Student: What chemical problem does this site on the response regulator NasT from Cyclonatronum pose?

Tutor: A binder must cover a hydrophobic patch of helix and loop while accommodating both positive and negative charges around it. All structures and outcomes here are inferred by computation, not measured.

Student: The target sequence is: MKKILVVEDEVMLQIVISKMVEKAGFIPVGRVKSAKAATEAVHTHRPDLILMDVQLIGESNGIAAAREIRTFSKAPIIFLTGFHDALKEADLDGLQPCTLLTKPFDYQELSGKIQQAFERAEQL

The starting minibinder, our first baseline, is: SDNDFSDEEYDEFGETLYRFPDKPITDDVLTIILFLAEELSDQNPELKKLYEELRKVRRGDEEEKQKGANKALNALLKFFDEEKAERLKRRR

This is the structural model for those sequences.
């Protein structure tokens, strides 16, 4: 069973995302709220995929965490972004494999992104 | 239904959602509302209708998005209040 790290600082949204991950047939791990905790959780849990909220406590903390994670992990990252976030393609340079999912999203959107990310990883 | 929420989760959802009325609904909260309304739609036809309406406007006009989100939020709060009251009746 594949493991998915959920990085989100809003407590209820983290619970909701974890429930969506379970519903999609995967194991939510770590349940972490900060960039530092996310990096440590990737070391500890070695997740197969990372759901990373771009806006943690502080600006662009999700992107900074992803850059550090990429020094030792190739797990696909799905960035959860706000509608008004000004995230550009250049901000994702060196972070592949990754994709974006814009809030608000529903279960079908999240589960589809997860399946696509795993399909691409299996092709490599 | 397919939802598998514990009594503690029902209480936590209700308590957390109670803090959002009378405020602009953020995209984080909208994501929460969409999930809960869909998960509870088999148990509540009003939530099913409101979920389907909210899905249509969630990325569109801000006024329609806020209106749909507040309708669904209010229906969720009512549902959680009734569910808590029903549990207390069964435990007396």

How does the first round go, with p.Phe13Ser and p.Leu17Tyr in binder helix 1?

Tutor: Predicted affinity is much lower. Phe13 rests against target Met12 and Ile15; small, polar Ser13 holds neither, and the pose shifts. Position 17 makes no steady contact either way, so lost hydrophobic cover is the likelier cause. Both changes are dropped.

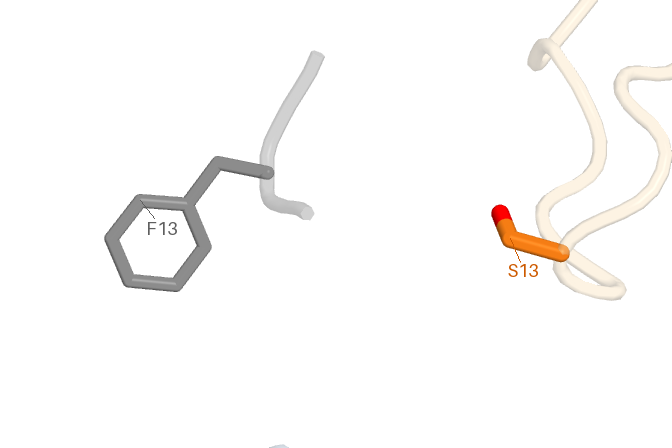
Binder change p.Phe13Ser, old side chain gray and overlaid on the new pose, new one orange, with no target residue (otherwise blue) near enough to draw. Each close-up shows one of several predicted models, with close polar atoms joined by dashes; the discussion ignores those that don't recur across predictions.

Student: What about p.Glu12Met in helix 1 with p.Thr31Ile in helix 2?

Tutor: Predicted affinity is higher, and this becomes the baseline. Glu12 only grazes target Ile15, whereas methionine lies against it and target Met12. Ile31 gives up threonine's hydrogen bond to the target Phe105 backbone, but adds Lys103 and Pro104 to its contacts with Leu13 and Phe105. Extra nonpolar contact plausibly helps, though neither change is isolated.

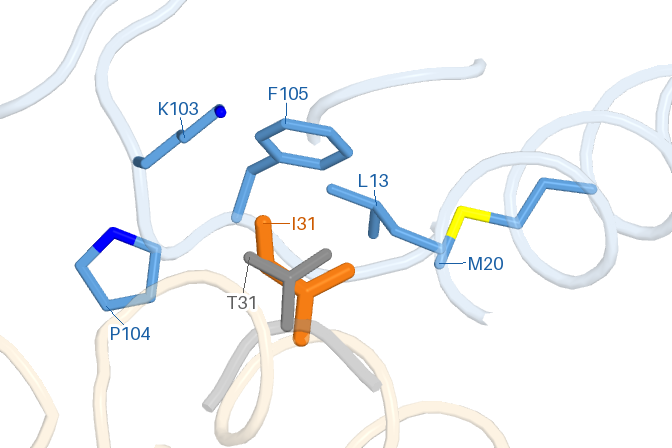
Binder change p.Thr31Ile with target Leu13, Met20, Lys103, Pro104 and Phe105.

Student: And p.Asp28Glu in helix 2 with p.Arg58Tyr in helix 3?

Tutor: Predicted affinity is about the same, so the baseline stays. Glu28 keeps the salt bridge to target Lys103 without aspartate's closeness to acidic Glu8 and Asp53. Tyr58 trades a salt bridge with target Glu109 for a hydrogen bond and broader loop contact, while binder Tyr51 loses its bond to target Asp106. These may cancel.

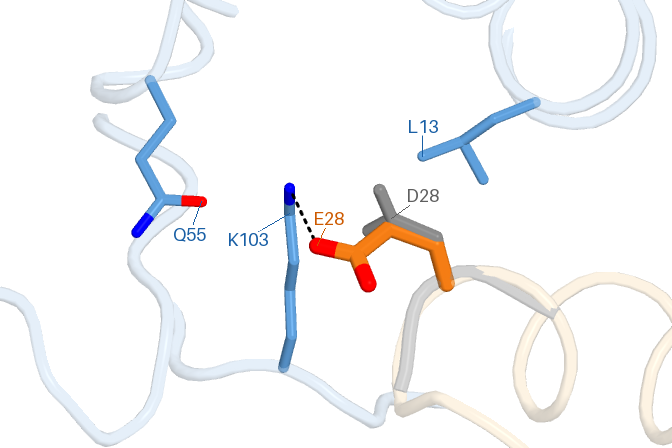
Binder change p.Asp28Glu with target Leu13, Gln55 and Lys103.

Student: Next, p.Ile32Thr in helix 2 and p.Lys71Arg in helix 4?

Tutor: Little changes in predicted affinity, and neither is kept. Threonine, branched like isoleucine but smaller, retains target Met12 and Val16 while losing Leu13. Position 71 has no steady target contact before or after.

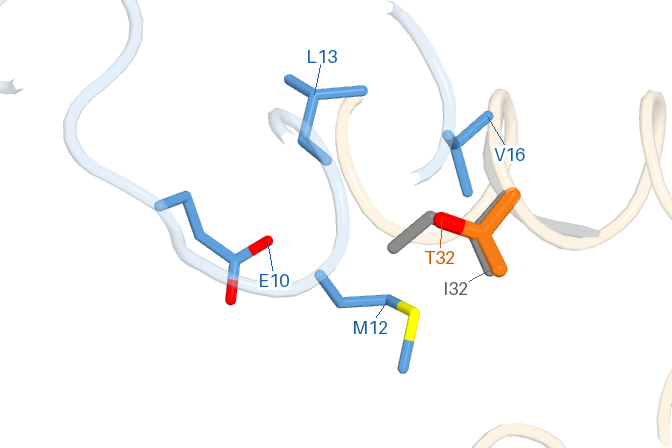
Binder change p.Ile32Thr with target Glu10, Met12, Leu13 and Val16.

Student: How do p.Asp28Phe and p.Ile31Leu fare in helix 2?

Tutor: They leave predicted affinity far lower and are discarded. Phe28 lies against target Glu10, Met12 and Leu13 but forfeits the Lys103 salt bridge. Leu31 also loses that lysine, which may be the shared cost.

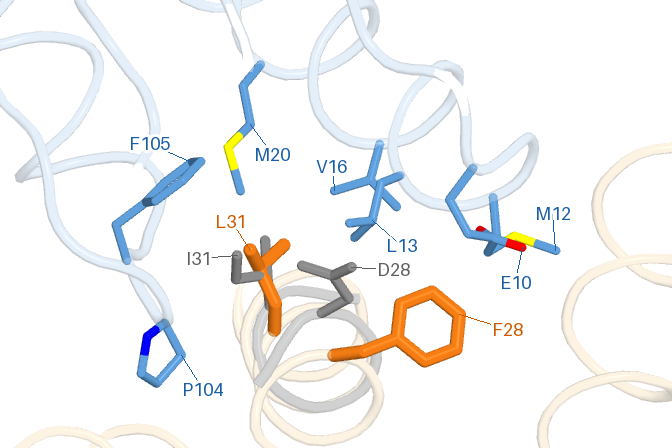
Binder changes p.Ile31Leu and p.Asp28Phe with target Glu10, Met12, Leu13, Pro104 and Phe105.

Student: What of p.Glu38Asp in helix 2 with p.Arg58Leu?

Tutor: Predicted affinity holds roughly level; the baseline stands. Asp38 turns a glancing contact into a salt bridge with target Lys23. Leu58 loses the bridge to target Glu109 and hardly reaches Pro104, so one ion pair may replace another.

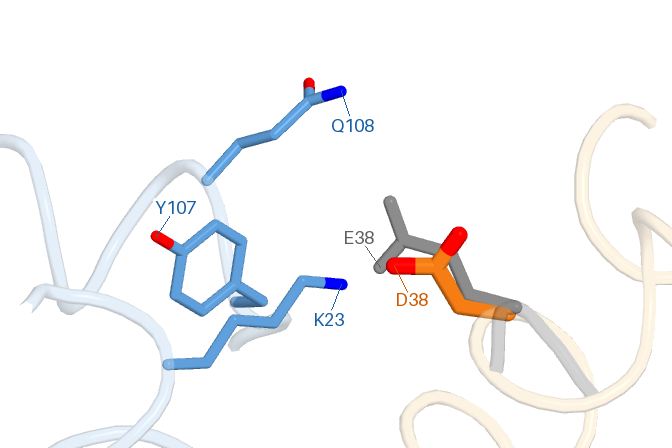
Binder change p.Glu38Asp with target Lys23, Tyr107 and Gln108.

Student: And p.Leu34Tyr with p.Phe35Val, also in helix 2?

Tutor: Much lower predicted affinity, so neither stays. Tyr34 extends leucine's contact with target Asp106 to Pro104 and Phe105, but binder Arg58 loses Pro104. Phe35 spans target Val16, Lys19 and Met20, while valine misses Lys19. Crowding, reduced cover or both could be responsible.

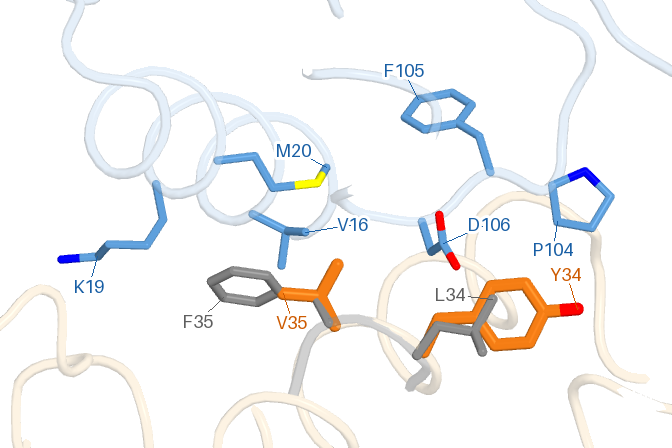
Binder changes p.Phe35Val and p.Leu34Tyr with target Val16, Lys19, Met20 and Pro104 to Asp106.

Student: What happens with p.Asp28Glu and p.Ile31Arg?

Tutor: Predicted affinity is far lower, with no reliable pose to read contacts from. Glu28 is tolerated in round three, so suspicion falls on arginine, which would bring a long, charged side chain among target Leu13, Pro104 and Phe105. The baseline remains.

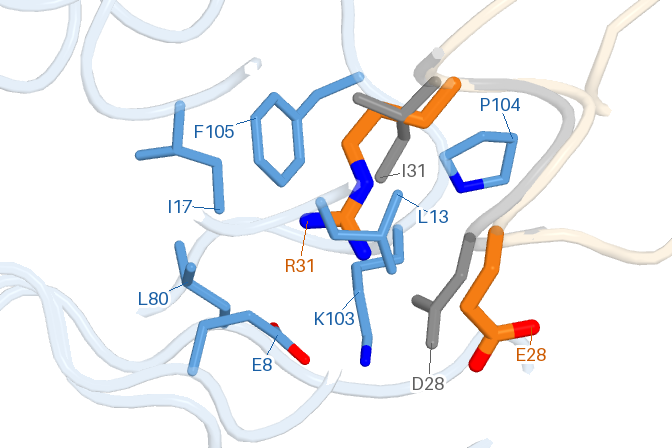
Binder changes p.Ile31Arg and p.Asp28Glu with target Glu8, Leu13, Lys103, Pro104 and Phe105.

Student: How about p.Phe5Gln in the opening loop and p.Glu39Tyr in helix 2?

Tutor: This pair gives much lower predicted affinity and is set aside. Phe5 leans on target Lys19, and Glu39 pairs with target Lys23; neither replacement makes steady contact. Binder Glu9 also loses its bridge to Lys19, suggesting this lysine-bearing edge loosens.

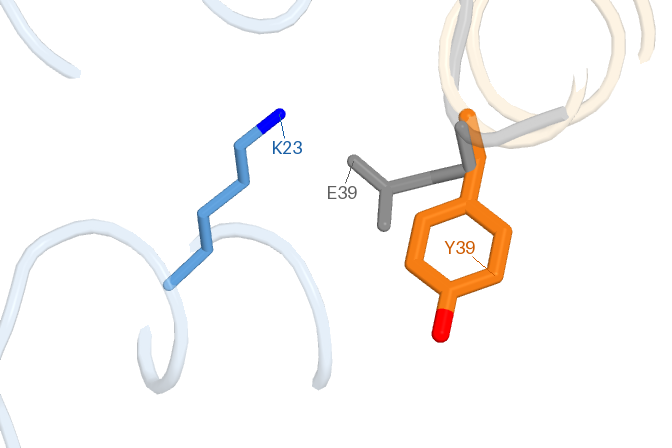
Binder change p.Glu39Tyr with target Lys23.

Student: And p.Leu30Val with p.Ile31Thr in helix 2?

Tutor: Predicted affinity barely moves, nor does the baseline. Valine touches target Pro104 as leucine does. Thr31 regains its hydrogen bond to the target Phe105 backbone while releasing Lys103 and Pro104, so isoleucine alone may not explain round two.

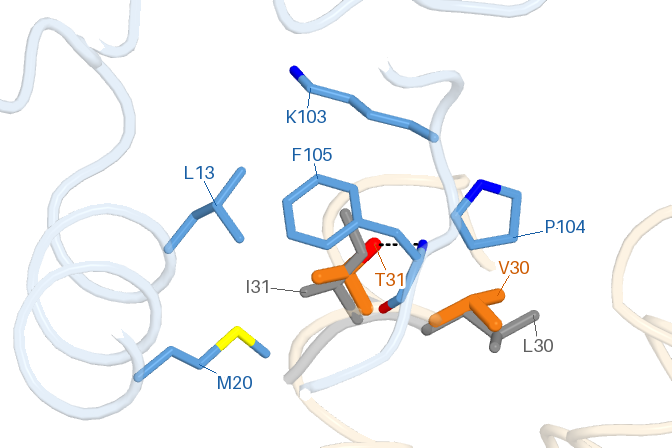
Binder changes p.Ile31Thr and p.Leu30Val with target Leu13, Met20, Lys103, Pro104 and Phe105.

Student: What do p.Glu39Gln and p.Arg58Tyr do?

Tutor: They leave predicted affinity essentially unchanged and are not kept. Gln39 hydrogen-bonds to target Lys23, and binder Glu38 takes over the salt bridge, perhaps compensating. Tyr58 again covers target Pro104 to Asp106 and hydrogen-bonds to Glu109.

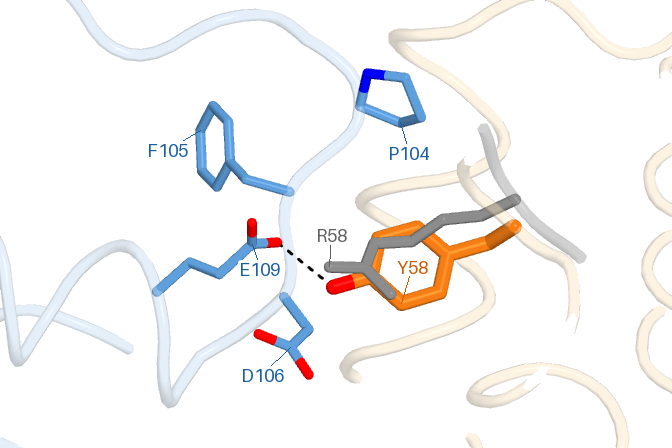
Binder change p.Arg58Tyr with target Pro104, Phe105, Asp106 and Glu109.

Student: Then p.Phe35Leu with p.Tyr51Phe in helix 3?

Tutor: Predicted affinity is lower, so both are dropped. Leu35, like valine, keeps target Val16 and Met20 but misses Lys19. Phe51 lacks the hydroxyl that bonds to target Asp106. That bond also vanishes in rounds with level outcomes, which points tentatively to position 35.

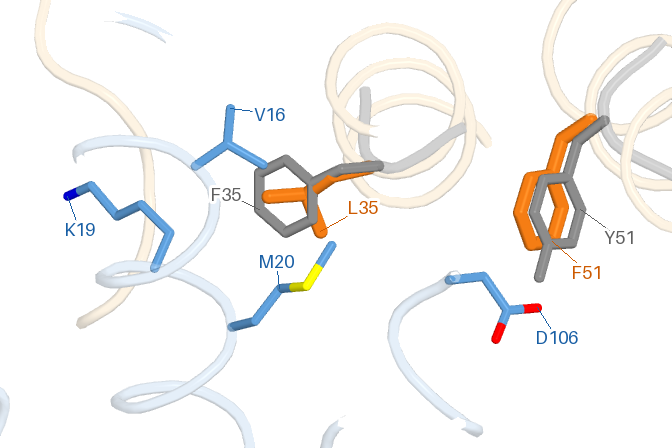
Binder changes p.Phe35Leu and p.Tyr51Phe with target Val16, Lys19, Met20 and Asp106.

Student: What about p.Met12Gln with p.Arg58Asn?

Tutor: Predicted affinity is similar, and the baseline holds. Gln12 keeps target Met12 but loses Ile15, and Asn58 gives up target Pro104 and Glu109. Binder Arg59 picks up Pro104, but the contacts don't fully explain this tolerance.

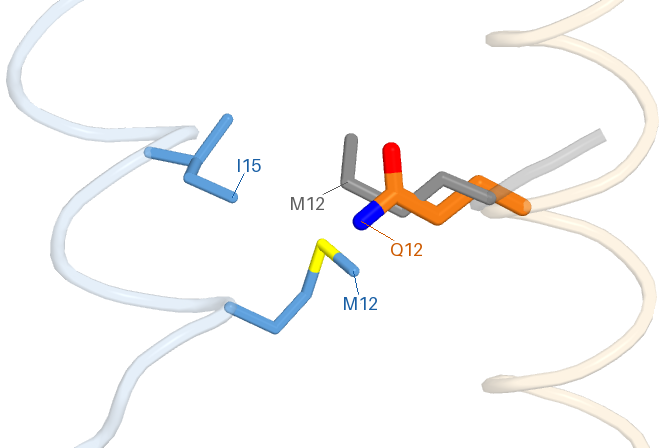
Binder change p.Met12Gln with target Met12 and Ile15.

Student: And p.Ile32Leu with p.Glu38Ala?

Tutor: Far lower predicted affinity rules these out. Leu32 loses target Val16, which isoleucine and threonine both reach, and the pose shifts. Ala38 touches target Asp106 instead of brushing Lys23, Tyr107 and Gln108. Branching next to the backbone may matter at 32, though alanine could contribute.

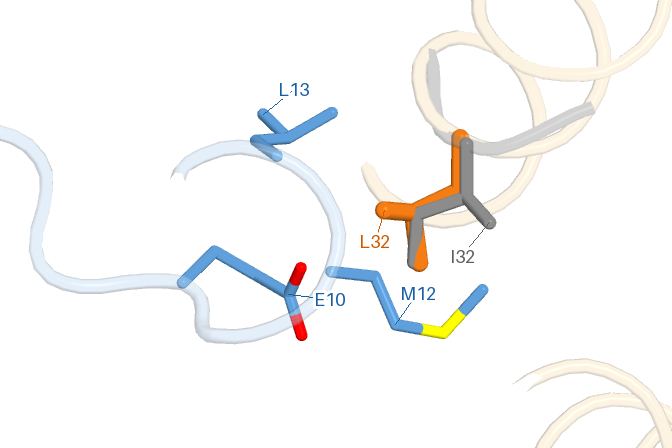
Binder change p.Ile32Leu, old binder overlaid on the new pose, with target Glu10, Met12 and Leu13.

Student: How do p.Tyr18Lys in helix 1 and p.Asp28Asn fare?

Tutor: Predicted affinity is higher, making this the baseline. Neutral Asn28 keeps target Leu13 and hydrogen-bonds to Lys103, without placing a negative charge near Glu8 and Asp53. Relief of repulsion is plausible, but round three also removes that close approach without a gain. Position 18 has no steady target contact either way, yet could act indirectly.

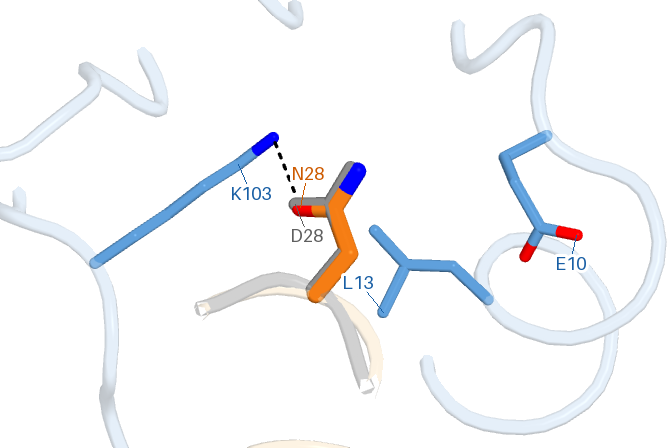
Binder change p.Asp28Asn with target Glu10, Leu13 and Lys103.

Student: What about p.Glu39Tyr with p.Arg58His?

Tutor: Predicted affinity is lower, and neither is adopted. Tyr39 again abandons target Lys23. His58 keeps target Pro104 and hydrogen-bonds to Glu109 in place of the salt bridge. Since position 58 accepts varied replacements elsewhere, tyrosine is the likelier culprit.

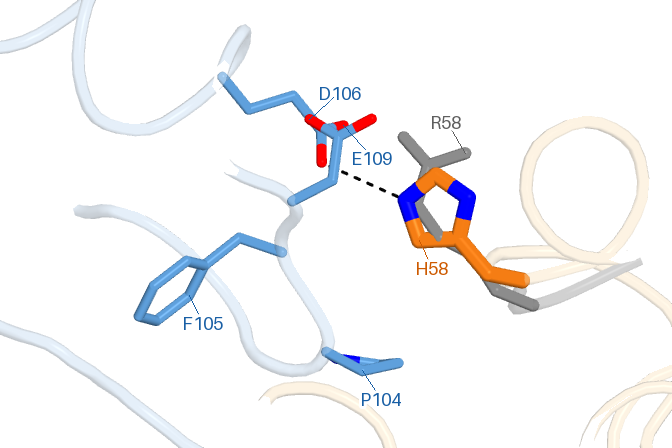
Binder change p.Arg58His with target Pro104, Phe105, Asp106 and Glu109.

Student: Which design is best overall?

Tutor: The one carrying p.Glu12Met, p.Tyr18Lys, p.Asp28Asn and p.Thr31Ile. Its predicted affinity is far higher than at the start, and its modelled interface is confident.

Its sequence is: SDNDFSDEEYDMFGETLKRFPDKPITDNVLIIILFLAEELSDQNPELKKLYEELRKVRRGDEEEKQKGANKALNALLKFFDEEKAERLKRRR

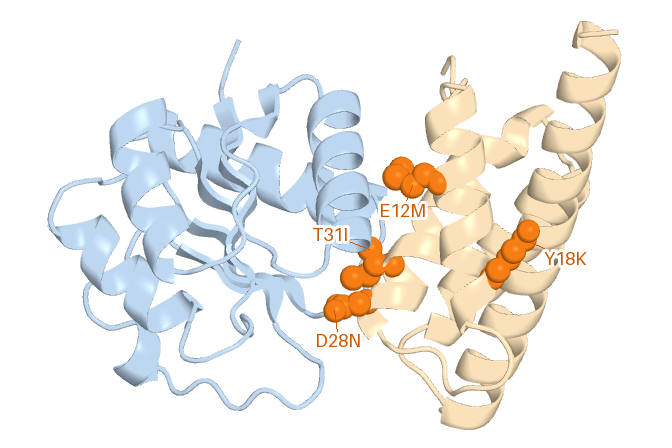
The final complex, target pale blue and binder pale orange, with side chains differing from the start as orange spheres.

Student: So what does this target want from a binder?

Tutor: The predictions favor a hydrophobic center: phenylalanine at binder 13 and 35 over the target helix running through Met12 to Met20, and isoleucine or threonine at 31 and 32, near target Leu13. Methionine or glutamine suits binder 12.

Around that, they favor neutral, polar asparagine at binder 28 beside target Lys103, and glutamate or glutamine at 39 for target Lys23. The best design also holds target Lys19 with binder Phe5 and Glu9, Asp106 with Tyr51 and Arg55, and Glu109 with Arg59 and the readily replaced Arg58.

With the caution that every change comes paired, the predictions argue against shrinking binder Phe13 or Phe35, arginine at 31, leucine at 32, phenylalanine at 28 and tyrosine at 39.